Side-chain changes in a minibinder against bacterial thymidylate synthase

The target is a bacterial thymidylate synthase, possibly a single domain of it, with this sequence: MIQTDNFEKVEITTQEELRNWLVQNHQQKESVWLVTFKKSIPEKYLSTSQVLDELLCFGWIDGIRRKLDEHRTMQLISPRKVEHWAKTYKD

The starting design is an 87-residue minibinder: PEDPFAGLTPEQRRRRMRFYRTGQQFFARFVEVEDLQKEAIAKGADEAEADGLRNEYLAIFMSFLKTGKADKAAAEGVYEKVAALVQ

The predicted pose of the binder on its target:
Amino acid sequence: MIQTDNFEKVEITTQEELRNWLVQNHQQKESVWLVTFKKSIPEKYLSTSQVLDELLCFGWIDGIRRKLDEHRTMQLISPRKVEHWAKTYKD
Amino acid sequence: PEDPFAGLTPEQRRRRMRFYRTGQQFFARFVEVEDLQKEAIAKGADEAEADGLRNEYLAIFMSFLKTGKADKAAAEGVYEKVAALVQ
Repeated sequence: MIQTDNFEKVEITTQEELRNWLVQNHQQKESVWLVTFKKSIPEKYLSTSQVLDELLCFGWIDGIRRKLDEHRTMQLISPRKVEHWAKTYKD
Repeated sequence: PEDPFAGLTPEQRRRRMRFYRTGQQFFARFVEVEDLQKEAIAKGADEAEADGLRNEYLAIFMSFLKTGKADKAAAEGVYEKVAALVQ
């Protein structure tokens, strides 16, 4: 039922890795599932706070979260300006 | 959505707000640098030079994200150099 099932999954294990991904992909219009590891894998764990710091600096929006498997979770992340920019152009 | 300010003292909140505002300013300017790079290349500027300036700006932005220290004068100097390539 949720229309988010087809979004690409992107696995990130460090805050710097997320930052670099945002640098490369900040202009895309599509949301992605940000896949991160839980505390059960402490060497790859990325906290919600670490993710939010990066998203806010790049103007991206955090969304719904789902379990992916025993050790991984995923959170929908979306670019902020796409709908606002399109609306501004038409109105 | 998460509240990035939950549990912060007023002083901690001010510091975090400043960090986000500065980061967003760097990001907005970085996007402008990338647009200027593309325009300069389209107008015949040297691609390696334009790429180098974009990467210089990015390095300053990344340094801010890592350290919290903003070298705004250096960033503005790089911005002006890439804008000059469009001329």

The site is mostly helical. On the target, Leu52, Leu56, Cys57 and Phe58 form a largely nonpolar stretch, with Ser49 and Asp53 beside it. Arg19 and Val23 lie on another helix, followed by His26 and Gln27 in a loop, while the strand residue Asp62 and the aromatic Trp85 and Tyr89 are also close by. The binder meets this surface with its first two helices and its N-terminal loop.

All structures here are predictions, and effects on binding are judged from those models, not from measurements. Each variant is compared with the template, the best design so far, which at first is the starting design.

Changing glutamine 24 to leucine is predicted to impair binding. In the binder's first helix, Gln24 rests against target Cys57 and hydrogen-bonds to the backbone of Leu56. Leucine has no polar group to make that bond, a plausible cause of the loss, though the variant cannot be placed reliably enough to check.

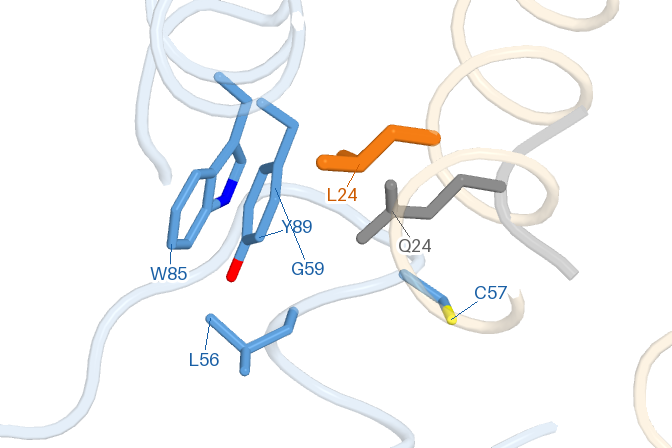
Glutamine 24 to leucine near target Leu56 and Cys57, with the old side chain in gray, the new one in orange and target residues in blue. Each close-up shows one of several predicted models, with close polar atoms joined by dashes; the description keeps to bonds found in a majority of the models.

Glutamate 34 to glutamine is predicted to destabilize the complex severely. Glu34, further along the same helix, hydrogen-bonds to target His26. An amide can also make such bonds, so the result hints that the negative charge matters, but the variant's position on the target is too uncertain to show this.

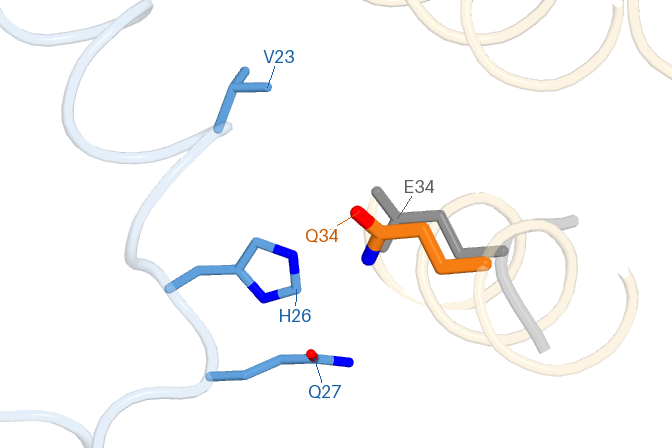
Glutamate 34 to glutamine, with target Val23, His26 and Gln27.

The next variant, arginine 16 to asparagine, is predicted to impair binding greatly. Arg16 extends from the first helix to form a hydrogen bond with target Ser49 and a salt bridge with Asp53. No trustworthy model of the new complex emerges, but a short, neutral asparagine cannot make the salt bridge and probably falls short of the serine.

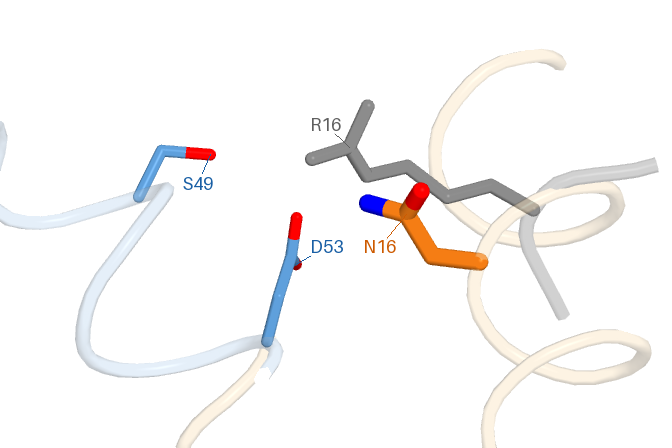
Arginine 16 to asparagine, with target Ser49 and Asp53.

In the binder's second helix, phenylalanine 61 to isoleucine is predicted to destabilize the complex strongly. Phe61 lies against target Phe58, ring to ring. Isoleucine is also hydrophobic but is shorter and branched near the backbone, so it may not reach. With the variant's placement in doubt, this remains an inference.

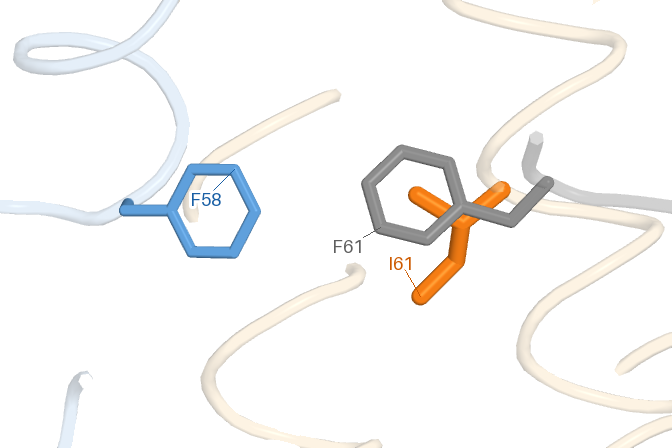
Phenylalanine 61 to isoleucine, with target Phe58.

Changing phenylalanine 27 to histidine is predicted to improve binding. Phe27, in the first helix, leans on target His26 and Phe58. Histidine keeps those contacts and adds hydrogen bonds to His26 and the backbone of Phe58, while binder Val31 comes to touch target Gln27. A flat ring with polar nitrogens seems to suit this partly polar spot. The variant becomes the template.

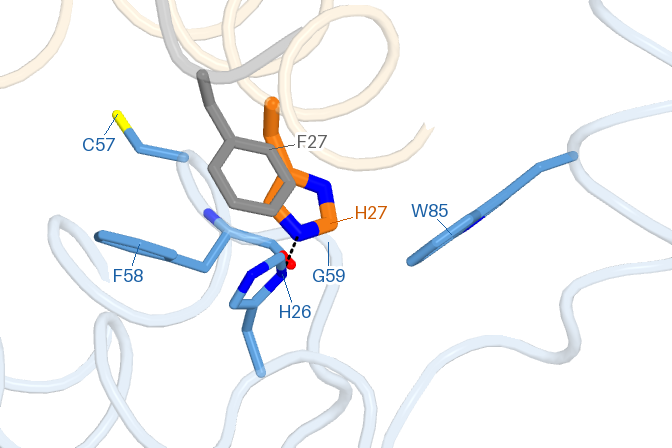
Phenylalanine 27 to histidine, with target His26, Phe58 and Trp85.

Phenylalanine 61 to tyrosine is predicted to impair binding. The binder's ring still meets target Phe58, and the added hydroxyl hydrogen-bonds to the backbone of Cys57, so the contacts alone do not explain the loss. Burying a hydroxyl may cost more than its bond returns. The template keeps Phe61.

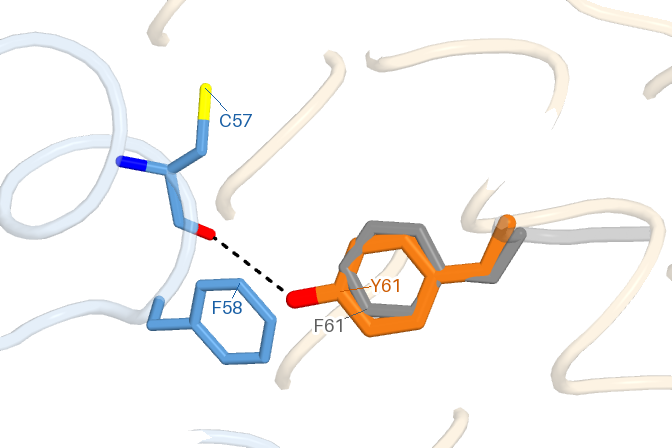
Phenylalanine 61 to tyrosine, with target Cys57 and Phe58.

Changing arginine 54 to alanine is predicted to destabilize the complex. Arg54, in the binder's second helix, only grazes target Val23, and alanine makes no consistent contact. So marginal a contact hardly accounts for the result, and the long side chain may also support the binder's own structure.

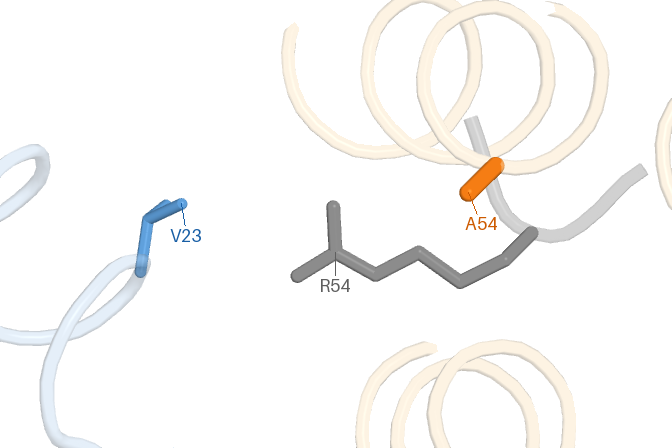
Arginine 54 to alanine, with target Val23.

In the N-terminal loop, glutamate 2 to serine is predicted to stabilize the complex. Binder Glu2 lies against target Thr48 and Leu52. Serine keeps the Leu52 contact, bonds through its hydroxyl to Asp62, and hydrogen-bonds through its backbone to Asp62 and Tyr89. Binder Pro4 also gains contact with Tyr89, and Met17 and Tyr20 with Trp85. A small hydrogen-bond donor probably lets the loop settle beside an aspartate that would repel glutamate. This change is carried forward along with His27.

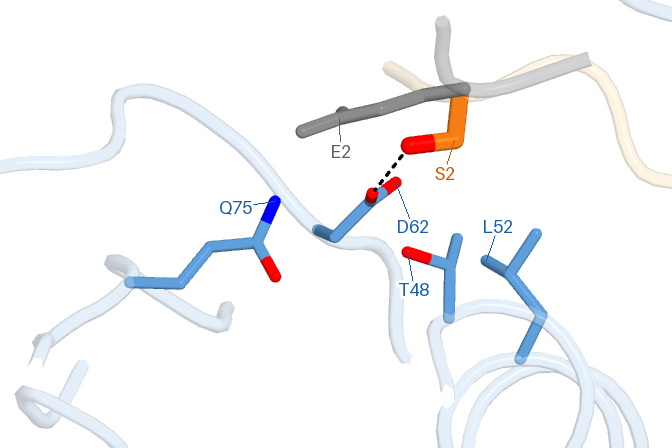
Glutamate 2 to serine, with the old binder laid onto the new pose and target Thr48, Leu52, Asp62 and Gln75 drawn.

Glutamine 25 to glutamate is predicted to leave binding essentially unchanged. Neither side chain at this position in the binder's first helix holds a lasting contact with the target, so the added charge has little to act on. The template stays as it is.

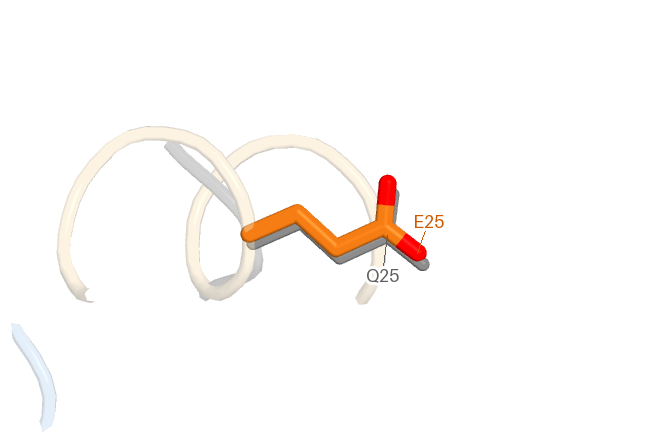
Glutamine 25 to glutamate, with no target residue close enough to be drawn.

Changing tyrosine 20 to glutamine is predicted to impair binding sharply. Tyr20, in the first helix, hydrogen-bonds to target Asp53 and lies against Asp53, Leu56 and Trp85. Glutamine retains only the Leu56 contact. Binder Val31 picks up Trp85, but Ser2 loses its bond to Tyr89, and Pro4 leaves Leu52 and Tyr89. The flexible amide appears to be a poor substitute for a ring that holds a polar group against Asp53.

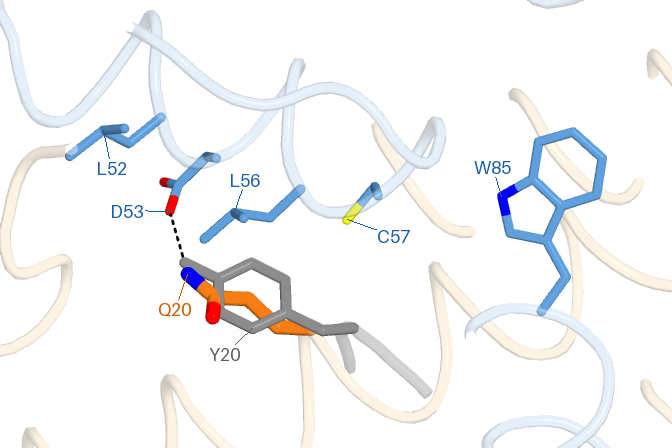
Tyrosine 20 to glutamine, with target Asp53, Leu56 and Trp85.

The next variant combines arginine 16 to tyrosine, glutamate 34 to aspartate and phenylalanine 61 to methionine, and is predicted to destabilize the complex greatly. In the template, Arg16 pairs with target Asp53, Glu34 bonds to His26 and Gln27, and Phe61 meets Phe58. The changes remove a positive charge, shorten an acid and take away a ring. The modelled arrangement is unreliable, and the loss cannot be assigned to any one of them.

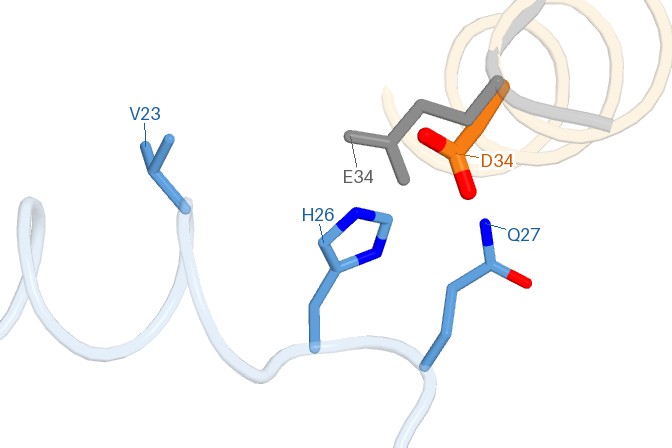
Glutamate 34 to aspartate, with the variant laid onto the earlier design's pose and target Val23, His26 and Gln27 drawn.

Phenylalanine 61 to isoleucine, now on the template carrying Ser2 and His27, is predicted to impair binding severely. Ile61 has no dependable contact with the target, leaving Phe58 without its ring partner. Distant contacts go too: binder Pro4 with target Leu52, Phe5 with Tyr89, and Met17 with Trp85. This supports the idea that isoleucine falls short, and suggests that the ring helps seat the whole binder.

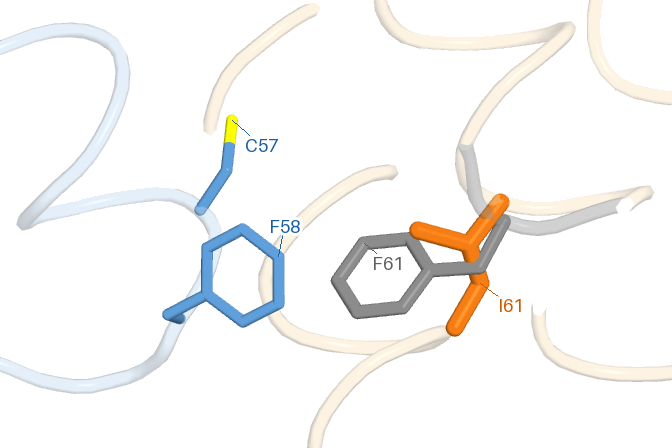
Phenylalanine 61 to isoleucine, with target Cys57 and Phe58.

Tyrosine 20 to histidine is predicted to have little effect on binding. Binder His20 keeps the hydrogen bond to target Asp53 and the contact with Leu56, though it no longer lies against Asp53 or Trp85. Ser2 and Pro4 lose the same contacts as in the glutamine variant, so those are unlikely to explain that variant's large loss. The ring and its bond to Asp53 look more important. With no clear gain, Tyr20 stays.

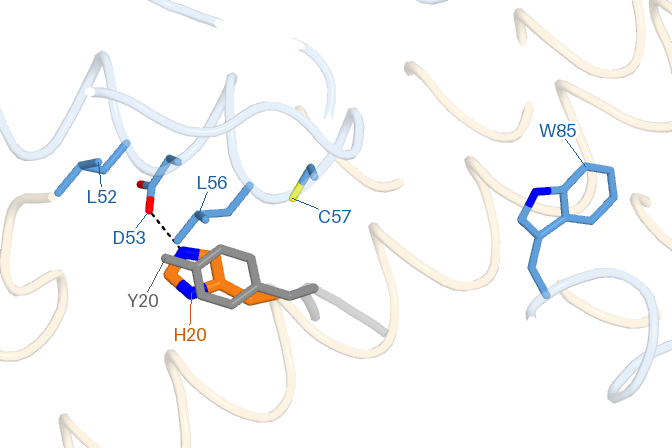
Tyrosine 20 to histidine, with target Asp53, Leu56 and Trp85.

The next variant combines histidine 27 to phenylalanine, arginine 54 to tyrosine and glycine 68 to arginine, and is predicted to stabilize the complex. The restored Phe27 gives up histidine's hydrogen bonds but lies against target His26, Phe58 and Trp85. Tyr54, like the arginine before it, only brushes Val23. In a binder loop, Arg68 forms a salt bridge with target Asp53 where glycine made no lasting contact. Meanwhile Ser2 loses its bond to Tyr89, and Pro4 parts from Leu52 and Tyr89. The salt bridge is an appealing explanation, but no variant isolates it. All three changes enter the template.

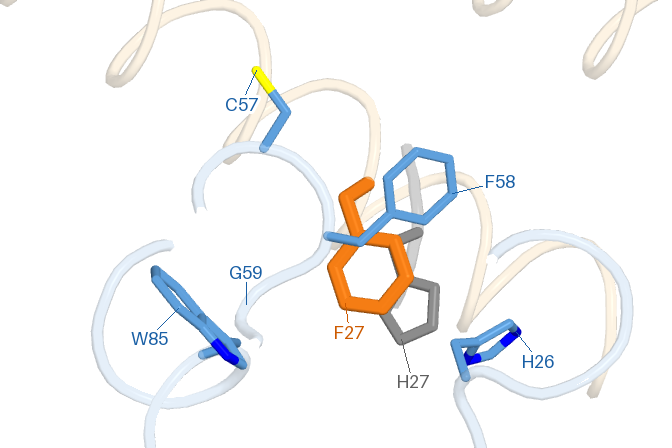
Histidine 27 to phenylalanine, with target His26, Phe58 and Trp85.

Changing leucine 65 to tyrosine is predicted to destabilize the complex heavily. From the binder's second helix, Leu65 fits against target Arg19, Cys57 and Phe58. Tyrosine touches the same residues, so the contacts do not reveal the cause. Its larger, more polar side chain may crowd a space that leucine already fills.

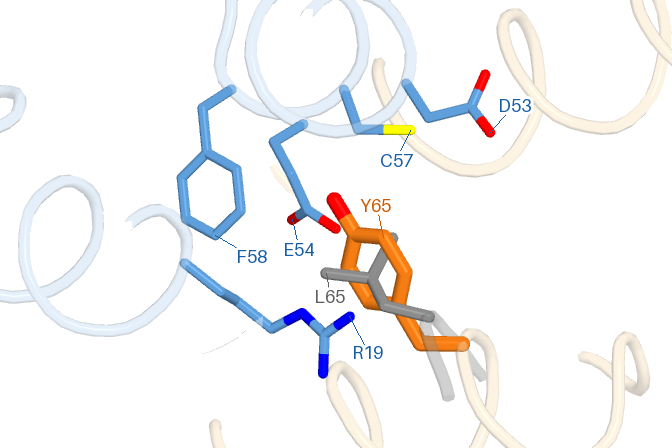
Leucine 65 to tyrosine, with target Arg19, Cys57 and Phe58.

Serine 2 to arginine is predicted to impair binding. Binder Ser2 sits against target Leu52 and bonds to Asp62 through both side chain and backbone, whereas arginine only skims these residues. Although its charge complements the aspartate, it is probably too long to let the loop lie close.

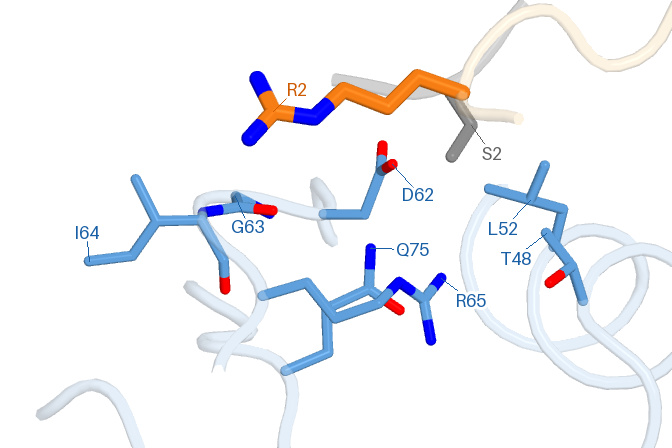
Serine 2 to arginine, with target Leu52, Asp62 and Arg65.

With serine 2 to threonine, predicted binding stays about the same. Threonine preserves the contact with target Leu52 and the hydrogen bonds to Asp62, and binder Phe5 gains contact with Tyr89. Either small hydroxyl side chain seems to serve, and the template keeps serine.

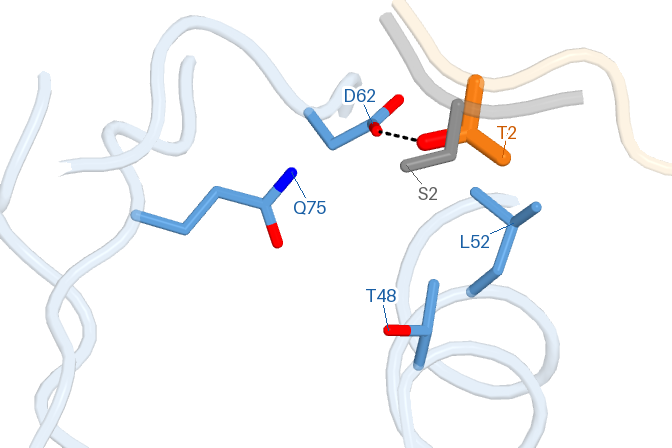
Serine 2 to threonine, with target Leu52 and Asp62.

The best design overall is the template carrying glutamate 2 to serine, arginine 54 to tyrosine and glycine 68 to arginine, with position 27 back at its original phenylalanine. It is predicted to bind far better than the starting design, and its interface is modelled with confidence.

Its sequence is: PSDPFAGLTPEQRRRRMRFYRTGQQFFARFVEVEDLQKEAIAKGADEAEADGLYNEYLAIFMSFLKTRKADKAAAEGVYEKVAALVQ

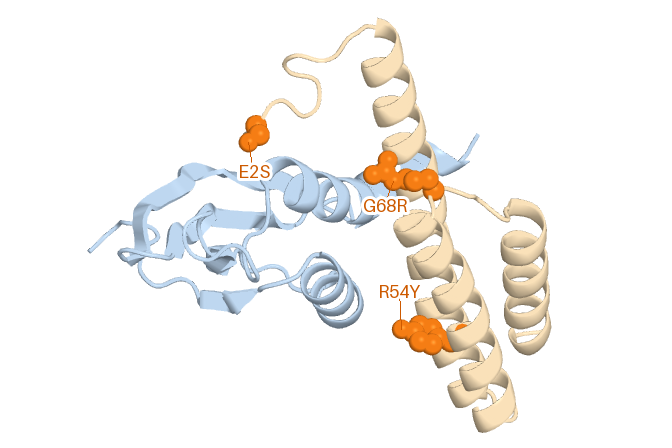
The whole final complex, with the target in pale blue, the binder in pale orange and the side chains that differ from the start as orange spheres.

Against this target, the predictions favor a snug nonpolar center around its Cys57 and Phe58, supplied by binder Phe61 and Leu65. Binder Phe19 also covers Cys57, and Leu58 and Met62 cover Val23, though these positions are not varied. Position 27 takes a flat ring, with histidine ahead in the single comparison and phenylalanine present in the best combination.

Around that center, the predictions favor well-placed polar partners. Target Asp53 suits a hydrogen-bonding ring at binder position 20, either tyrosine or histidine, and a nearby arginine. In the best design Arg68 makes that salt bridge while Arg16 bonds to target Ser49. Binder Gln24 suits the backbone of Leu56, Glu34 suits His26 and Gln27, and serine or threonine at position 2 suits Asp62.

The changes that the predictions disfavor are long charged side chains at binder position 2, asparagine at 16, glutamine at 20 or 34, leucine at 24, alanine at 54, isoleucine or tyrosine at 61, and tyrosine at 65. The tyrosine variants at 61 and 65 carry a wider lesson: keeping contacts, or even adding a hydrogen bond, does not ensure better predicted binding.